The target was a YolD-like family protein from Bacillaceae: MIRDRGLKKWKGFFMPEHISMLNKCYVDGKKLKKPVIDEQEFEEIGVIVMESLNYLVQIKLTVWQEGYFKYHSGVVSKVDQLMKYILLEIEGRNERIMIGNITGAERI

The starting binder was a 116-residue nanobody (VHH): QLQLVESGGGLVQAGGSLRLSCTASGSISQMGWFRQGPGKEREFVAVINWDDGDTYYVDSVKGRFTISRDNAKNTLYLQMNSLKSEDTAVYYCAAITSGGILERYWGKGTRVTVSS

The site took in a helical stretch of the target around Leu53 to Tyr55, the loop residue Leu56, and a strand from Val75 to Asp80 leading into Gln81 and Leu82. The binder's CDR3 loop lay along that strand, with backbone hydrogen bonds from Gly100, Leu102 and Arg104 to target Gln81, Val79 and Ser77, respectively. Binder framework residues Phe34, Phe44 and Trp106 covered target Tyr55 and Leu56.

Numbering runs sequentially along each chain and follows no antibody scheme. The parent sequence means the best design at that point. All structures and changes in binding were computed, not measured.

The first design carried Asn49Glu, which raised the predicted affinity relative to the starting sequence. At the beginning of the binder's CDR2, Asn49 had only grazed target Arg5, whereas Glu49 lay against it and formed a salt bridge. The longer reach and negative charge of glutamate together probably suited the arginine. This design became the parent sequence.

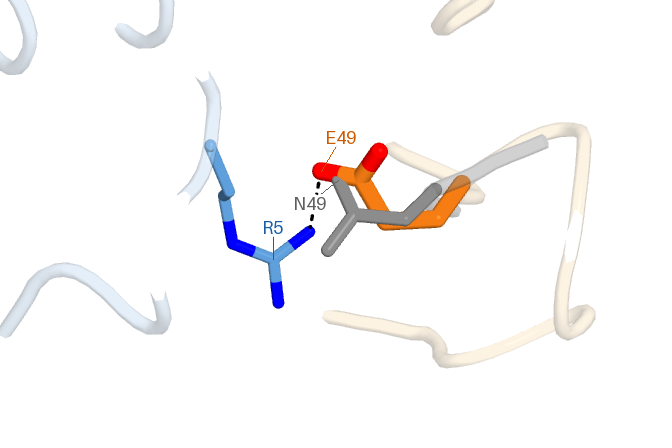
Asn49Glu beside target Arg5, with the old side chain in gray, the new one in orange and the target in blue. In every panel, a dashed line is a polar contact in that particular model; only those that persist from model to model count as bonds in the text.

With Arg104Tyr, the binder's modelled hold on the target loosened greatly. In CDR3, the Arg104 side chain had hydrogen-bonded to the backbone of target Leu53 and Val76 and rested on Leu56, linking helix to strand. The variant could not be placed reliably, but a single tyrosine hydroxyl seemed unlikely to replace the several hydrogen-bond donors of arginine. The mutation was dropped.

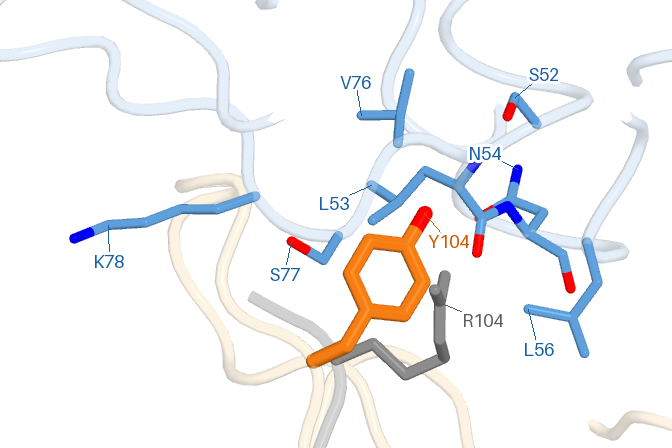
Arg104Tyr overlaid on the parent pose, near target Leu53, Leu56, Val76 and Ser77.

Against the parent sequence, the combination of Asp54Tyr, Ile101Val and Arg104Leu was predicted to lose heavily on binding. Binder Asp54, in CDR2, had only brushed target Arg5, while Ile101 had lain against target Lys78, Asp80 and Leu82. No dependable complex emerged. Leucine cannot make the side-chain hydrogen bonds of Arg104, which made it a plausible cause, though this design did not separate the three mutations. The parent sequence stayed.

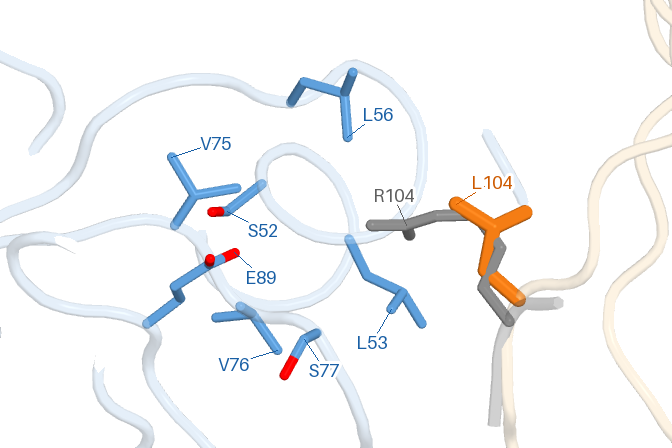
Arg104Leu among target Leu53, Leu56, Val76, Ser77 and Glu89.

Glu103Gln gave no appreciable change in predicted binding. Both side chains at this CDR3 position rested against target Lys78. Glutamine keeps the shape of glutamate without its charge, so the tie suggested that the charge added little, even beside a lysine. Glu103 was retained.

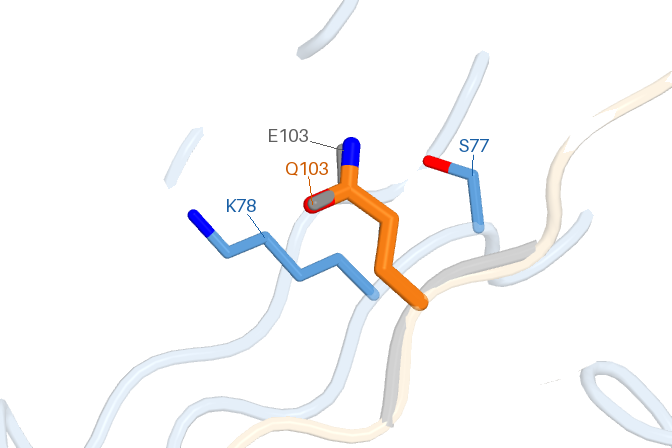
Glu103Gln next to target Ser77 and Lys78.

By the model's reckoning, the design with Asp52Ser, Gly100Pro and Ile101Val was a stronger binder than the parent sequence. Binder Pro100 kept the backbone hydrogen bond to target Gln81 and added packing against Leu82. Val101 touched the same target residues as isoleucine had, and CDR2 position 52 had no lasting contact before or after. Proline may have helped through its new nonpolar contact or by stiffening CDR3, but its share was not isolated. All three mutations were carried forward.

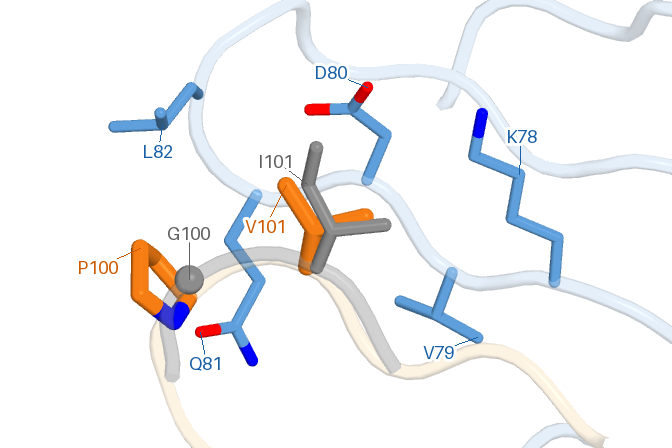
Gly100Pro and Ile101Val along target Lys78 to Leu82.

The next design combined Tyr56Phe, Val101Leu and Glu103Tyr, and its computed affinity was sharply lowered. In the parent sequence, binder Tyr56, just past CDR2, had skimmed target Tyr55. Val101 had contacted target Lys78, Asp80 and Leu82, and Glu103 had shared Lys78. Two bulkier side chains may have crowded the strand pairing, but without a trustworthy structure the cause remained open. None of these mutations was kept.

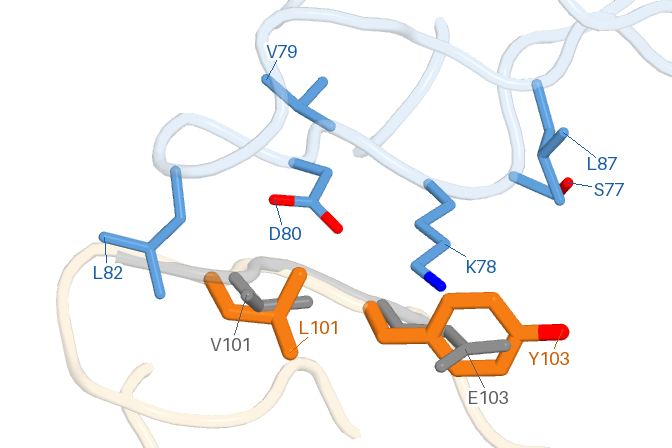
Val101Leu and Glu103Tyr overlaid on the parent pose, by target Lys78, Asp80 and Leu82.

With Arg104Tyr, now in the parent sequence containing Pro100, the predicted hold again became far looser. The arginine had still been bridging the backbone of target Leu53 and Val76, and the tyrosine variant found no convincing placement. The changes elsewhere in CDR3 apparently did not make up for that bridge, and Arg104 stayed.

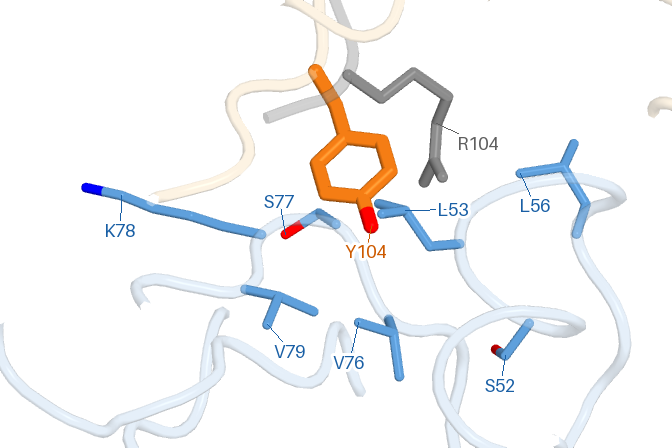
Arg104Tyr superimposed on the parent pose, with target Leu53, Leu56 and Val76 to Val79.

Arg104Thr was expected to lose to the parent sequence by a wide margin. Threonine can donate a hydrogen bond, but it is probably too short to reach the target backbone at both Leu53 and Val76, or to cover Leu56 as arginine had. Its binding geometry was unresolved, and it was set aside.

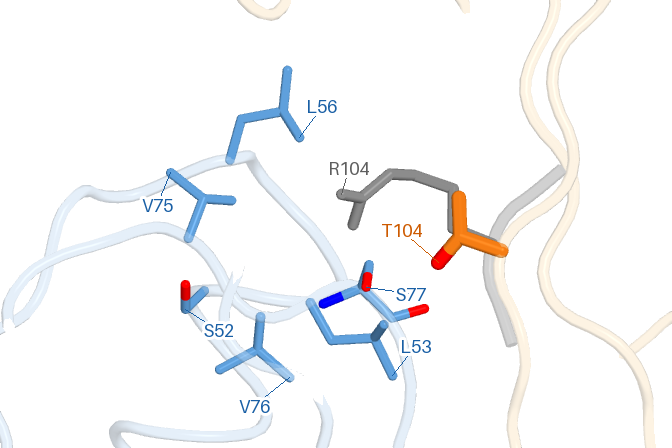
Arg104Thr overlaid on the parent pose, near target Leu53, Leu56 and Val76.

Val101Ser, Glu103Gln and Arg104Gln together made a far worse binder in the prediction, with no reliable pose. Serine removed nonpolar surface that had faced target Lys78, Asp80 and Leu82, while glutamine at 104 offered less reach and fewer donors than arginine. Since Glu103Gln alone had been neutral in an earlier parent sequence, suspicion fell on either or both of the other mutations. The design was discarded.

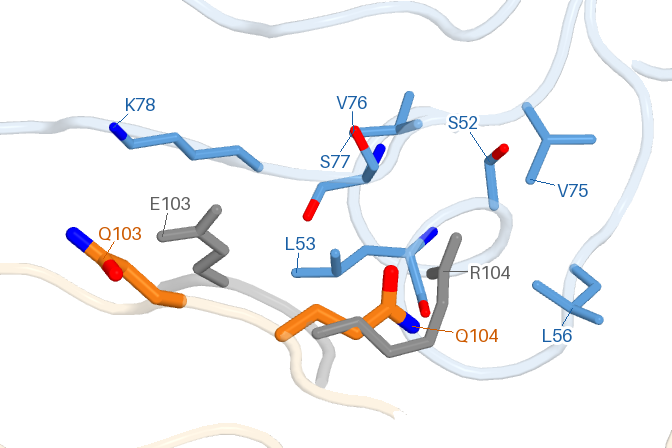
Arg104Gln and Glu103Gln overlaid on the parent pose, by target Leu53, Leu56, Val76 and Lys78.

The model rated the single Arg104Leu variant a much weaker binder than the parent sequence and could not settle on its position. Leucine could in principle pack against target Leu56, but its side chain offers nothing to the backbone carbonyls of target Leu53 and Val76. Hydrophobic contact alone therefore seemed insufficient, and the arginine was retained.

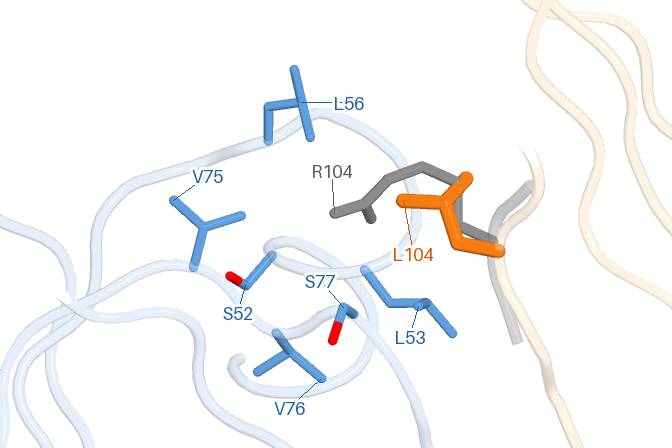
Arg104Leu superimposed on the parent pose, beside target Leu53, Leu56 and Val76.

Next came Ser29Tyr, which raised the predicted affinity over that of the parent sequence. In CDR1, Ser29 had made no consistent contact, while the larger tyrosine lightly touched target Arg5, Lys9, Met50 and Asn54. Neighbouring binder Gln30 gained a hydrogen bond to the backbone of target Asn54, although Ile96 lost contact with that residue and Val101 with target Leu82. The benefit may have come from this small resettling as much as from the ring itself. This design became the parent sequence.

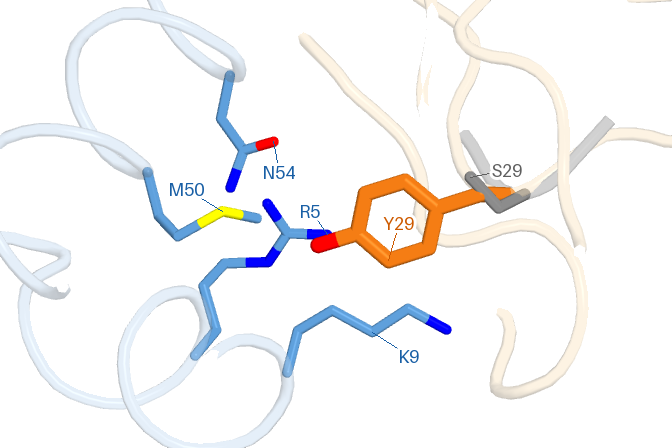
Ser29Tyr, with the old binder overlaid on the new pose, near target Arg5, Lys9, Met50 and Asn54.

With Pro100Ala, the modelled hold on the target was essentially unchanged. Alanine preserved both the backbone hydrogen bond to target Gln81 and the packing against Leu82, and binder Arg104 picked up packing with target Ser77. A small nonpolar side chain thus seemed sufficient at position 100, without the rigidity of the proline ring. The parent sequence kept Pro100.

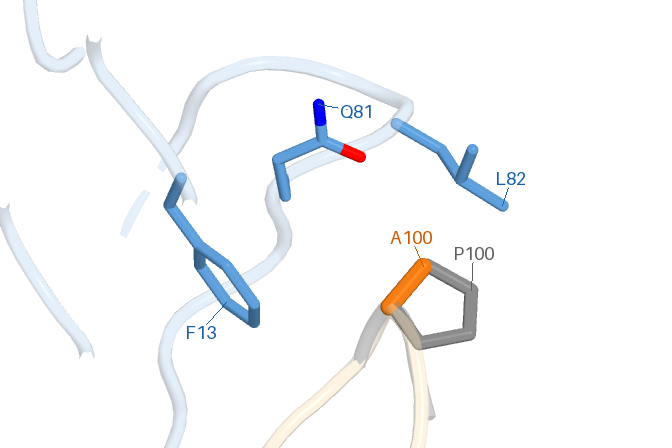
Pro100Ala beside target Phe13, Gln81 and Leu82.

Against the parent sequence containing Tyr29, Arg104Leu was again predicted to lose badly. The variant had no credible bound arrangement. The added CDR1 contacts apparently could not replace the arginine's hydrogen bonds to target Leu53 and Val76, and the mutation was dropped.

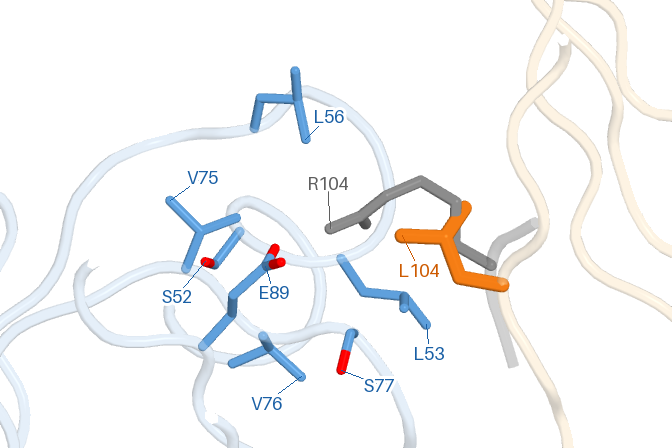
Arg104Leu overlaid on the parent pose, among target Leu53, Leu56, Val76 and Glu89.

Leu102Ile made a worse binder by prediction. In CDR3, Leu102 had nestled against target Lys9, Met50 and Leu53. Isoleucine kept the backbone hydrogen bond to target Val79 but, of those three residues, reached only Leu53. The two side chains are equal in size, so branching closer to the backbone probably cost the more distant contacts. Leu102 stayed.

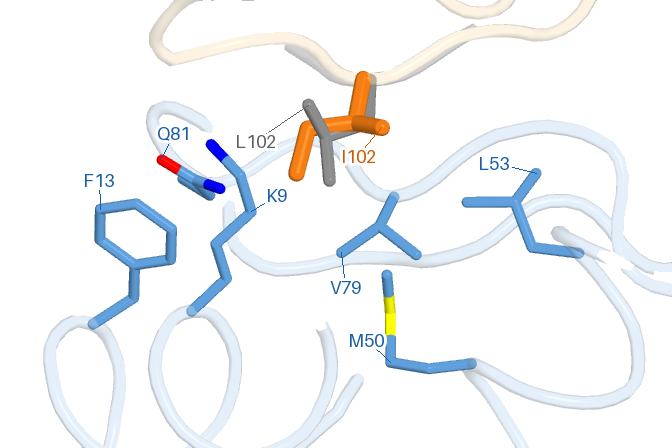
Leu102Ile among target Lys9, Phe13, Met50, Leu53 and Val79.

By the model's estimate, the Ile96Met variant bound far more weakly than the parent sequence. Both residues, near the start of CDR3, packed against target Leu53, and the losses appeared elsewhere. Binder Gln30 gave up its hydrogen bond and packing with target Asn54, and binder Val47 came away from target Tyr55. The longer, more flexible methionine may have shifted how the binder sat on the helix. It was not adopted.

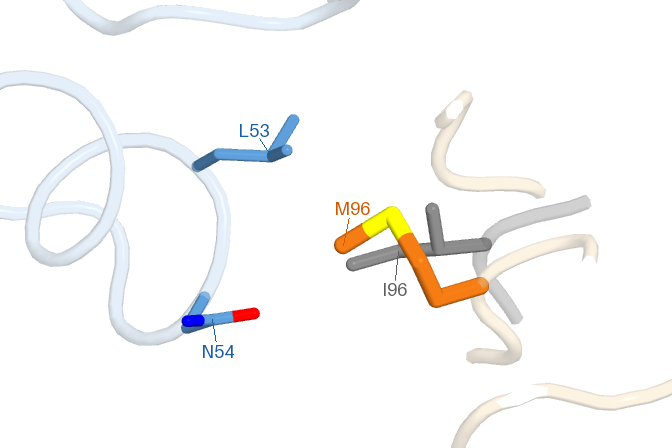
Ile96Met next to target Leu53 and Asn54.

Glu49Asp lowered the computed affinity relative to the parent sequence. In that parent, binder Glu49 no longer held a steady target contact, and Asp49 only grazed target Arg5, so a broken salt bridge could not be assumed. The hydrogen bond from binder Gln30 to target Asn54 disappeared, hinting at an indirect effect that the local contacts did not explain. Glu49 was retained.

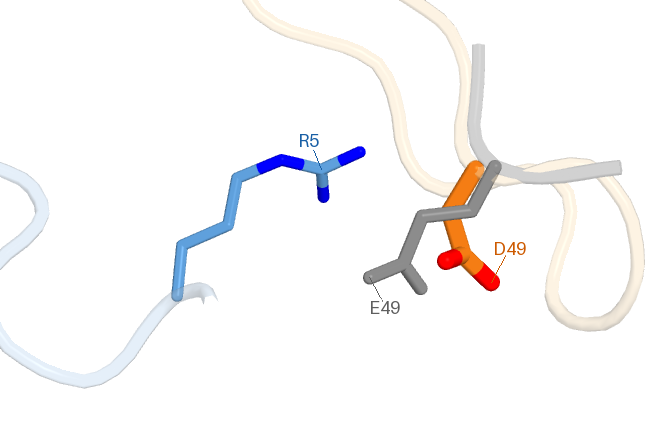
Glu49Asp beside target Arg5.

The best design overall carried Ser29Tyr, Asn49Glu, Asp52Ser, Gly100Pro and Ile101Val. It was predicted to bind far better than the starting sequence, and its interface was modelled with confidence.

Its sequence was: QLQLVESGGGLVQAGGSLRLSCTASGSIYQMGWFRQGPGKEREFVAVIEWDSGDTYYVDSVKGRFTISRDNAKNTLYLQMNSLKSEDTAVYYCAAITSGPVLERYWGKGTRVTVSS

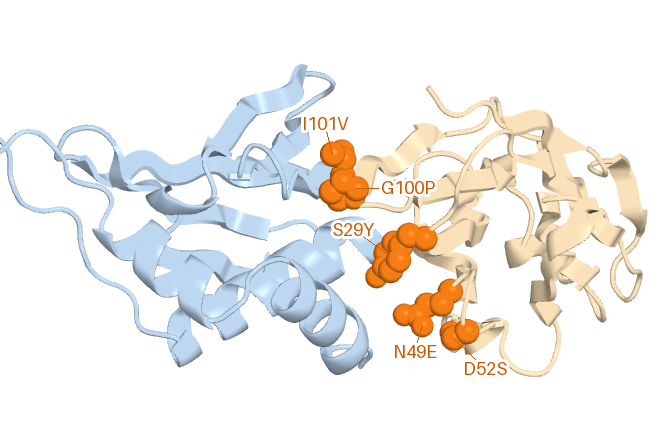
The final complex, with the target in pale blue, the binder in pale orange and side chains that differ from the start as orange spheres.

For this target, the predictions favored a CDR3 that pairs its backbone with target Ser77, Val79 and Gln81 while its side chains reach the helix around Leu53. The clearest preference was arginine at binder position 104, bonding to the backbone of target Leu53 and Val76. Tyrosine, threonine and leucine there each brought a large predicted loss, as did a combination containing glutamine. Nonpolar shape also mattered, with leucine preferred to isoleucine at 102 and isoleucine strongly preferred to methionine at 96.

Proline and alanine served equally at binder position 100, against target Leu82, as did glutamate and glutamine at 103, against target Lys78. Valine or isoleucine fitted at 101. Leucine or serine there, and tyrosine at 103, appeared only in poorly rated combinations and were not judged alone.

Outside CDR3, the predictions favored binder Tyr29, glutamate over asparagine or aspartate at 49, and a pose that let Gln30 bond to the backbone of target Asn54. Binder Phe34, Arg42, Phe44, Val47 and Trp106, none of them varied, completed the interface over target Tyr55 and Leu56. The changes most clearly to avoid were replacing Arg104 and reshaping the side chains that met target Leu53, even with substitutions that looked conservative.